# Side-chain substitutions in a minibinder against a ComF family protein

The target is a ComF family protein from Psychromonas.

Target sequence: MHCGCGLTASQDFCGECLQHHFDFQQLHAVASYQSPFPELIKQLKYNNQLLVADLLGLLLADSLKQRYNQQQLQIIDYLIPVPLHAKKQRTRGFNQTQLISNALTQNLPVKIAQKTIIRNKFTQAQEGLSRQQRAFNLNNAFSLSAEDKAALAGKYIVLLDDVVTTGATINSLCQCLLAAKVKRVDVWCICRTELQ

Starting minibinder sequence: DKVEKILLFREYFFYLIVESNSKSRAKVFKRFFYKLLKNIIDEEDIEEISELFDALEKGENFEEVAKELSKAIDRVIKKYKKREEEE

Co-folded model of the target and the binder:
């Protein structure tokens, strides 16, 4: 495993090698959070979201094909897009991680989990909260139904997000999945910030 | 809107290819080009731009090829702006 060095190329990270211990096994990013990626990711929230999702999905698929052979992809059971309001304020009616995931699966043989529901336990707006208050709220934001727990037990899961920052959202999801006896959780994203 | 899509393509090409000096993304961006513009611009423009992407992917004279590709995209933009003004 190697740390991200701010390269524009694809990057792999071990969850235990990172300075802040994470419960995922491996994270793959297309690039660090440097221009032009913040600008592209912002456009996912506006009128060009389908075009940007297609571009980002193509970039991610290409970067993943350089890291995984077909046998490695075949053992992945499900891709789960990170839920809309578990991370940051979103436009209602769509989830950009779902859009990127749809574009990715057009170019990579990986299945999106159809009925995986990760609930937000809190309905309060996140605006006005400090960073510490937001991180605390996220620790309890996710749950799985008994049906989803049974469907995911023993599975190799990949979480997909557009940007991984502190990793708090991802780690909360990982804890939820591992409590449901998921065998392995990896993370795919477009960008990460400095998680060192 | 056709012109708007070509303008977005140029903006993304500039940031992801030209400004980052990234030849590794040329192949991916060629596929994005087809997906976005194939049914919008004339076949001869598609062929010219596609050949320039192939040259860009090879990586020889990257800056020169990227400039020629930018110029080709600009010619297409001017062509389609003129067509819209005539409608």
């Amino acid at each position: 495993m190697h740390c991200g060095c701010g390269l524009t190329a694809s990057q792999d990270f071990c969850g235990e090698c990172l300075q802040h211990h994470f419960d995922f096994q491996q994270l793959h990013a297309v690039a660090s959070y440097q221009s032009p990626f913040p600008e592209l990711i912002k456009q996912l929230k506006y009128n060009n979201q389908l075009l940007v999702a297609d571009l980002l999905g193509l970039l991610l698929a290409d970067s993943l094909k350089q890291r995984y052979n077909q046998q490695q992809l075949q053992i992945i059971d499900y891709l789960i897009p990170v839920p809309l309001h578990a991370k940051k304020q979103r436009t209602r009616g769509f989830n950009q991680t779902q859009l990127i995931s749809n574009a990715l699966t057009q170019n990579l043989p990986v299945k999106i989990a159809q009925k995986t529901i990760i609930r937000n336990k809190f309905t309060q707006a996140q605006e006005g909260l400090s960073r510490q208050q937001r991180a605390f709220n996220l620790n309890n934001a996710f749950s799985l139904s008994a049906e989803d727990k049974a469907a995911l037990a023993g599975k190799y899961i990949v979480l997909l997000d557009d940007v991984v920052t502190t990793g708090a959202t991802i780690n909360s999801l990982c804890q939820c999945l591992l409590a449901a006896k998921v065998k392995r959780v990896d993370v795919w994203c477009i960008c990460r910030t400095e998680l060192q | 809107d056709k012109v708007e899509k070509i303008l977005l393509f140029r903006e993304y090409f500039f940031y992801l290819i030209v400004e980052s000096n990234s030849k590794s993304r040329a192949k991916v961006f060629k596929r994005f080009f087809y997906k976005l513009l194939k049914n919008i611009i004339d076949e001869e423009d598609i062929e010219e731009i596609s050949e320039l992407f192939d040259a860009l992917e090879k990586g020889e004279n990257f800056e020169e090829v990227a400039k020629e590709l930018s110029k080709a995209i600009d010619r297409v933009i001017k062509k389609y702006k003129k067509r819209e003004e005539e409608e």

All structures and binding changes described here are computed, not measured at the bench.

## Positions along helix 1

Round 1 makes L8K in the binder's first helix, and predicted affinity is higher. The leucine rests against target N48, and the lysine keeps that contact. Elsewhere, binder E11 gains a hydrogen bond to target Q43, and binder L16 reaches target L59. A flexible side chain with a polar tip may be a better neighbor for asparagine than leucine is, though the benefit could also come from those indirect gains. The L8K design becomes the reference, the best design so far, on which new substitutions are made.

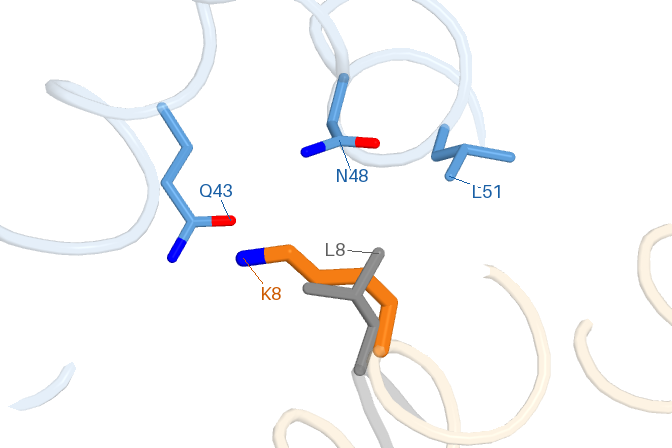
Binder substitution L8K, with the old side chain in gray, the new one in orange, and target Q43, N48 and L51 in blue. In every panel, a dashed line is a polar contact in that particular model; the text follows the consensus of the predictions, so the two can differ.

Round 2 makes L16K, and the variant ranks far lower than the reference. Binder L16 sits against target L40, L55 and L59, an entirely hydrophobic set of neighbors. The lysine variant cannot be placed reliably on the target, so there are no new contacts to read. The likely problem is the cost of burying a charge among leucines, with nothing to compensate for the water it loses. L16 stays.

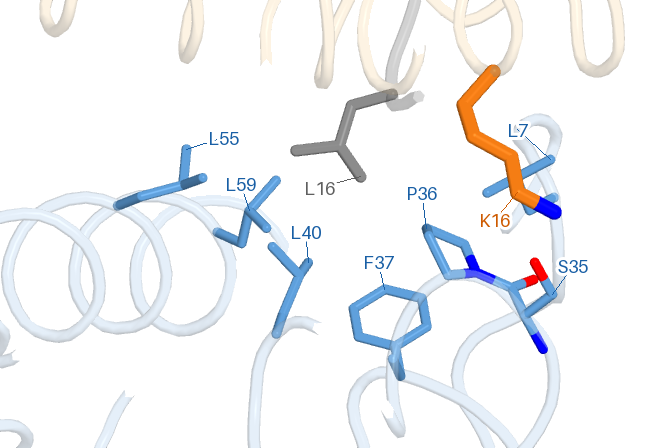
L16K, with the variant laid onto the reference pose, near target P36, F37, L40, L55 and L59.

## Opposite the target's D54 and Q43

In round 3, K35G on helix 2 is predicted to weaken binding greatly. Binder K35 lies against target D54, forms a salt bridge with it, and donates a hydrogen bond to target Q106. Glycine only grazes target L51, and the binder shifts. Binder Y12 picks up target P36 and binder S24 bonds to target D62, but helix 1 loses contacts with target N48 and Q43. The lysine's polar interactions probably help hold the binder in register, and glycine may also loosen the helix. The substitution is dropped.

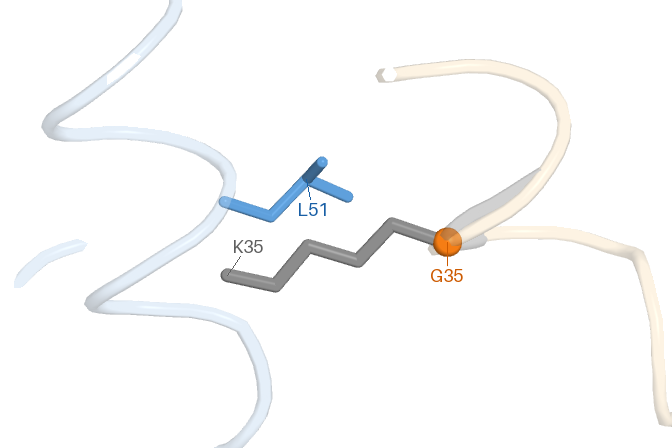
K35G, with the old binder laid onto the new pose, beside target L51.

Round 4 tries Y12V, which gives a much lower predicted affinity. The tyrosine does two jobs, fitting against target L40, Q43 and L55 while also hydrogen bonding to Q43. Valine is left skimming the two leucines. The pose shifts, and although binder L16 finds target F37 and binder R31 finds target L58, binder K8, E11 and L16 lose target N48, Q43 and L40, respectively. Hydrophobicity alone seems insufficient at a position that uses both reach and a polar group. Y12 is retained.

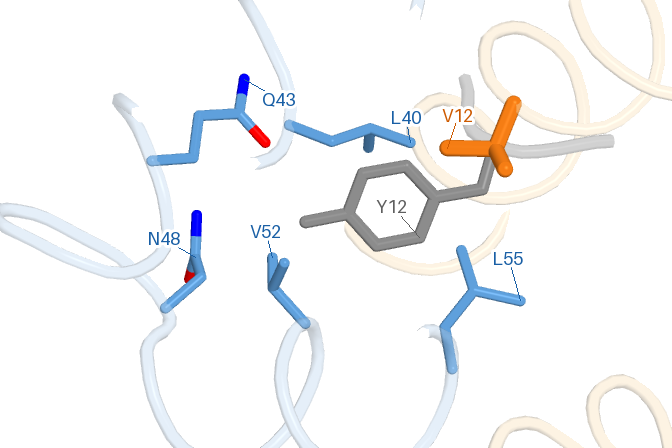
Y12V among target L40, Q43, N48, V52 and L55.

The round 5 variant, K5M+K35A, is expected to be a far weaker binder. In the reference, binder K5 only brushes target L51, whereas K35 engages target D54 and Q106. No trustworthy pose emerges for the variant. Losing the polar contacts of K35 is the natural suspect, given round 3, and since alanine favors helices, a floppy backbone is a poor explanation this time. K5M is not tested alone, however, so its share is unknown. Neither substitution is kept.

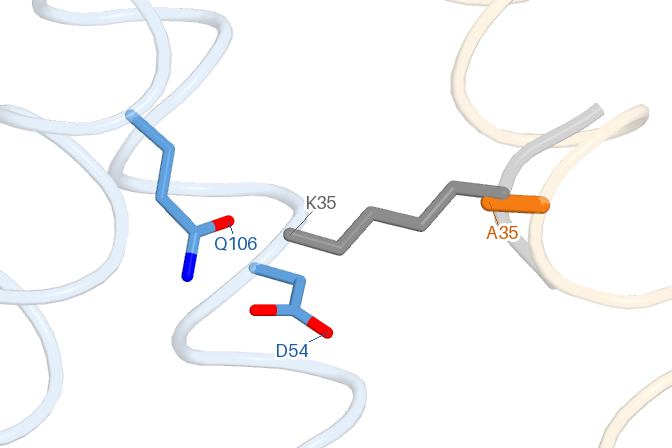
K35A, with the variant laid onto the reference pose, opposite target D54 and Q106.

## The target-facing side of helix 2

Round 6 introduces F32L, and the design ranks far lower. The ring of binder F32 lies across target L55 and L58, about one turn apart on a target helix. With leucine, the binder's placement becomes uncertain. The exchange looks conservative, but leucine is smaller and branched, and it probably cannot cover both target side chains as a broad, flat ring does. The reference keeps F32.

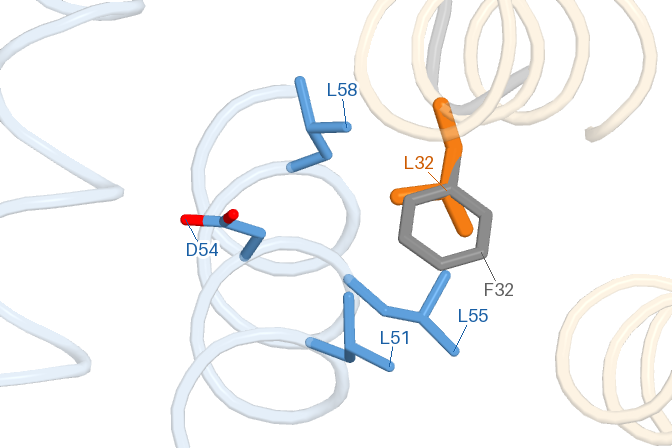
F32L, with the variant laid onto the reference pose, near target L51, D54, L55 and L58.

With K35R in round 7, predicted affinity is essentially unchanged. Arginine preserves the salt bridge to target D54 and the hydrogen bond to target Q106. It also bonds to target N107 and leans on target L58, while binder L16 gains target F37. Set beside the glycine and alanine variants, this suggests that a long, positively charged side chain is what matters here. The added contacts bring no clear advantage, and lysine stays.

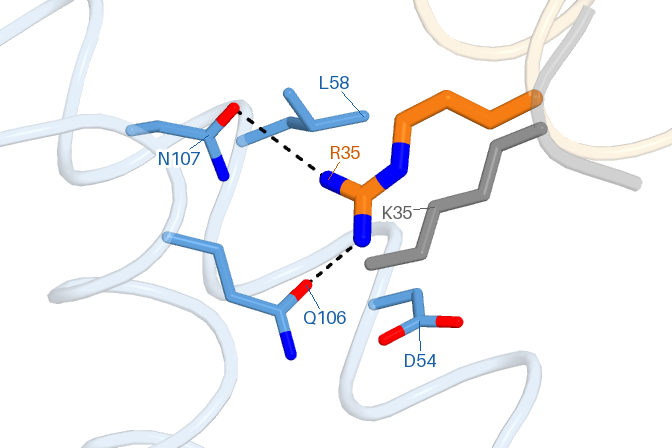
K35R with target D54, L58, Q106 and N107.

Round 8 tests F29Y, which is predicted to weaken binding. Either ring contacts target L55, so little changes locally. The losses appear on helix 1, where binder K8 leaves target N48, and binder E11 and Y12 give up a hydrogen bond and a packing contact with target Q43. The added hydroxyl may disturb how the two helices sit together, but the contacts do not show how. F29 remains.

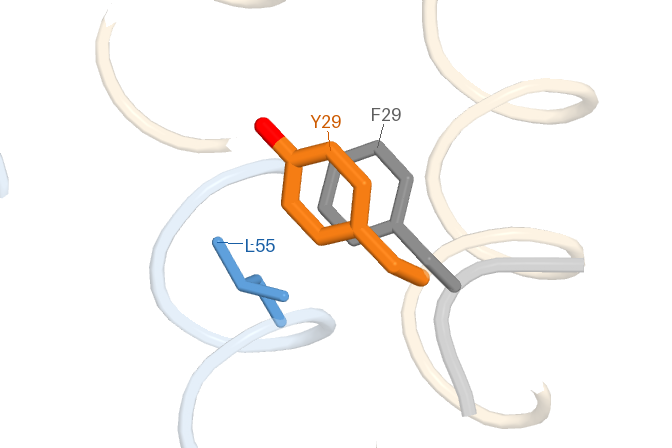
F29Y next to target L55.

## From the N-terminal edge to the leucine patch

Round 9 makes E4F near the start of helix 1, and the variant is expected to be a stronger binder. The glutamate hardly reaches target N48, whereas phenylalanine settles against it. Binder Y12 also gains a hydrogen bond to N48. Plausibly the ring gives this target loop a surface to rest on and steadies it beside the tyrosine. The reference now carries E4F+L8K.

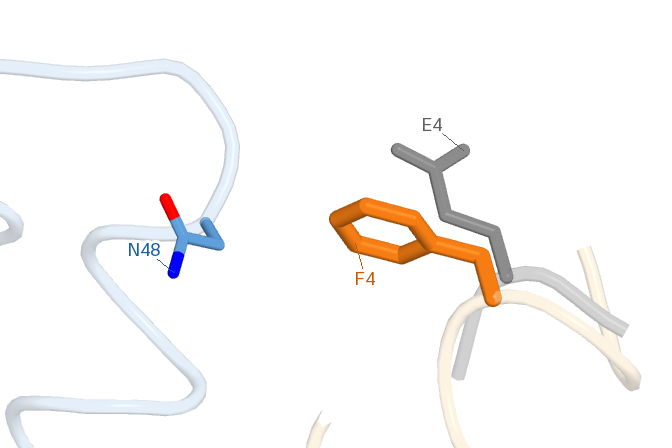
E4F beside target N48.

Round 10 combines Y15M+F32P, and predicted affinity is far lower. Binder position 15 trades target P36 for E39. At position 32, the phenylalanine spans target L51, L55 and L58, while proline meets L58 and L59. The binder slides, making new helix 2 contacts along the target's leucines, but binder L16 loses target L55 and L59, and binder E11 loses its bond to target Q43. Proline removes the ring and a backbone hydrogen bond within the helix, so it is the likelier cause, although this pair cannot separate the two substitutions. The variant is set aside.

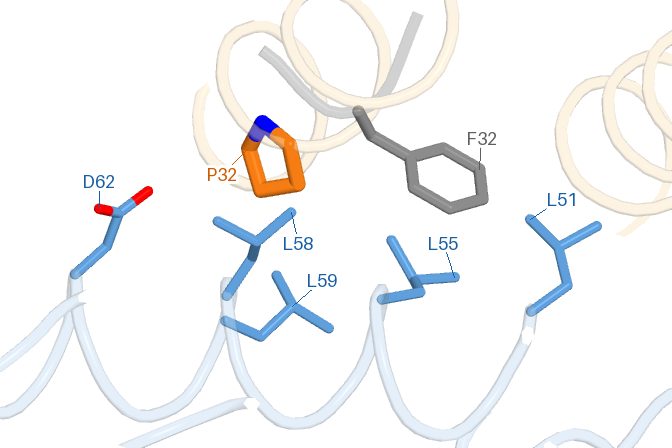
F32P with target L51, L55, L58, L59 and D62.

F32V, made alone in round 11, ranks far below the reference. The ring's contacts with target L51, L55 and L58 give way to a complex with no dependable arrangement. Valine is shorter than leucine and less comfortable in a helix. Every smaller side chain tried here fares badly, which points to a need for the size and shape of phenylalanine. F32 stays in place.

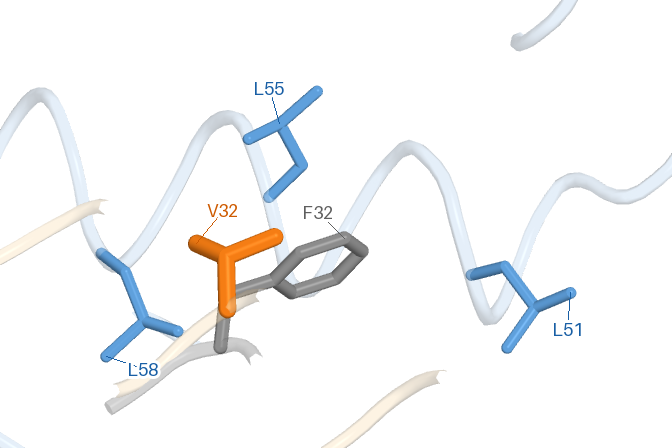
F32V, with the variant laid onto the reference pose, against target L51, L55 and L58.

Round 12 pairs Y12K+L16Y, and the result is expected to be a much weaker binder. In the reference, binder Y12 is surrounded by target L40, Q43, L51, V52 and L55 and hydrogen bonds to Q43 and N48, while binder L16 meets target L40, L55 and L59. The variant docks differently. Its K12 lies by target S35 and P36 and forms a salt bridge with target E39, and its Y16 rests on target P36 and F37. Both positions have left the leucine patch, and a new salt bridge apparently cannot make up for that. Either substitution could be responsible, and neither is carried forward.

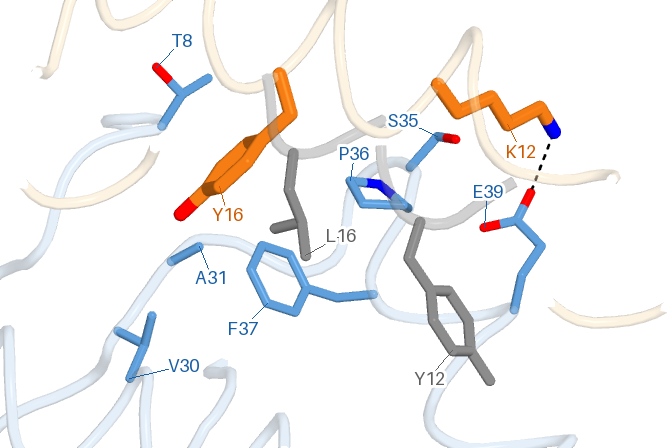
Y12K+L16Y, with the old binder laid onto the new pose, near target S35, P36, F37 and E39.

## Around the target's P36 and F37

In round 13, L16M ranks about level with the reference. Methionine keeps target L40 and L59, gives up L55, and extends to P36 and F37. The site seems to accept some variation in shape when the side chain remains aliphatic and similar in size, in contrast to the charged lysine of round 2. With no clear gain, leucine is retained.

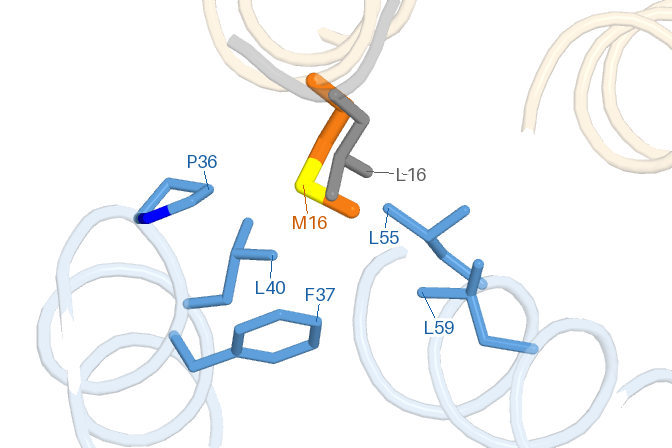
L16M among target P36, F37, L40, L55 and L59.

Round 14 makes Y15M+R25Y, a pair predicted to strengthen binding. Binder Y15 contacts only target P36, whereas methionine lies along P36, E39 and L40. On helix 2, binder R25 scarcely meets target F37, but tyrosine fits against both F37 and L59. Together they appear to extend the nonpolar contact over this end of the site. Neither is tested alone, so the credit belongs to the pair, though the presence of Y15M here adds to the suspicion that proline is the trouble in round 10. Both substitutions enter the reference.

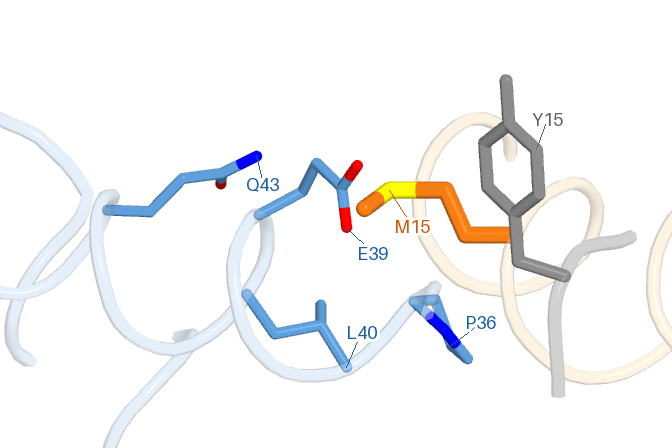
Y15M with target P36, E39, L40 and Q43.

## Helix 3

Round 15 tries E57I, and predicted affinity stays about the same. Neither glutamate nor isoleucine at this binder position makes a persistent contact with the target. A salt bridge appears between binder R31 and target D62, but it has no evident link to the substitution and brings no clear benefit. The reference is unchanged.

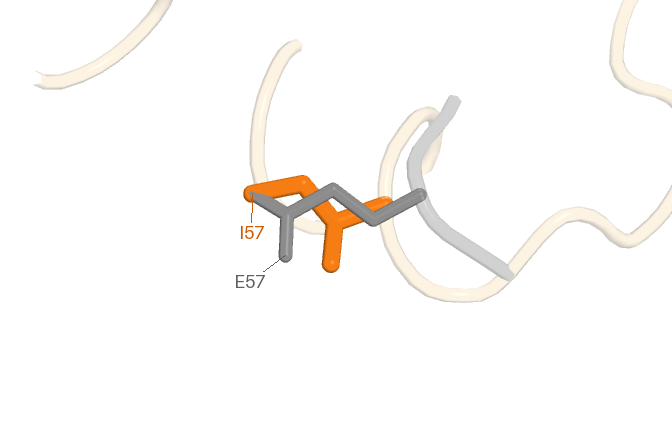
E57I on the binder, with no target residue close enough to be drawn.

## The interface as a whole

The best design is the one from round 14, carrying E4F+L8K+Y15M+R25Y. It ranks far higher than the starting design, and its interface is predicted with confidence.

Final sequence: DKVFKILKFREYFFMLIVESNSKSYAKVFKRFFYKLLKNIIDEEDIEEISELFDALEKGENFEEVAKELSKAIDRVIKKYKKREEEE

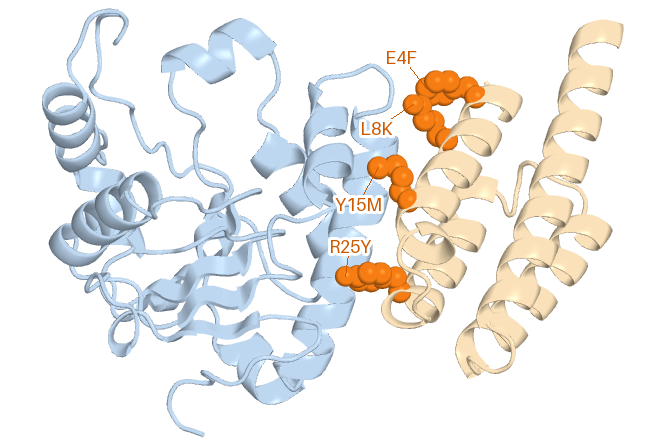
The final complex, with the target in pale blue, the binder in pale orange, and side chains that differ from the start as orange spheres.

The predictions favor a binder whose first two helices cover the target's hydrophobic patch of L40, L55, L58 and L59. Binder positions 12, 16 and 32 carry the center. Position 12 does best with tyrosine, which reaches the leucines while bonding to target Q43 and N48. Position 16 suits leucine or methionine, and position 32 favors the full phenylalanine ring. Nearby, position 29 prefers phenylalanine to tyrosine.

At the edges, the predictions favor lysine or arginine at binder position 35 to engage target D54 and Q106, phenylalanine at 4 and lysine at 8 beside target N48, and M15 together with Y25 around target P36 and F37. They argue against placing a charge in the leucine patch, shrinking the aromatic side chains at 12 or 32, stripping the positive side chain from 35, or putting glycine or proline into the contact face of helix 2. The predicted gains come from keeping the center intact and fitting the residues around it more closely to the target.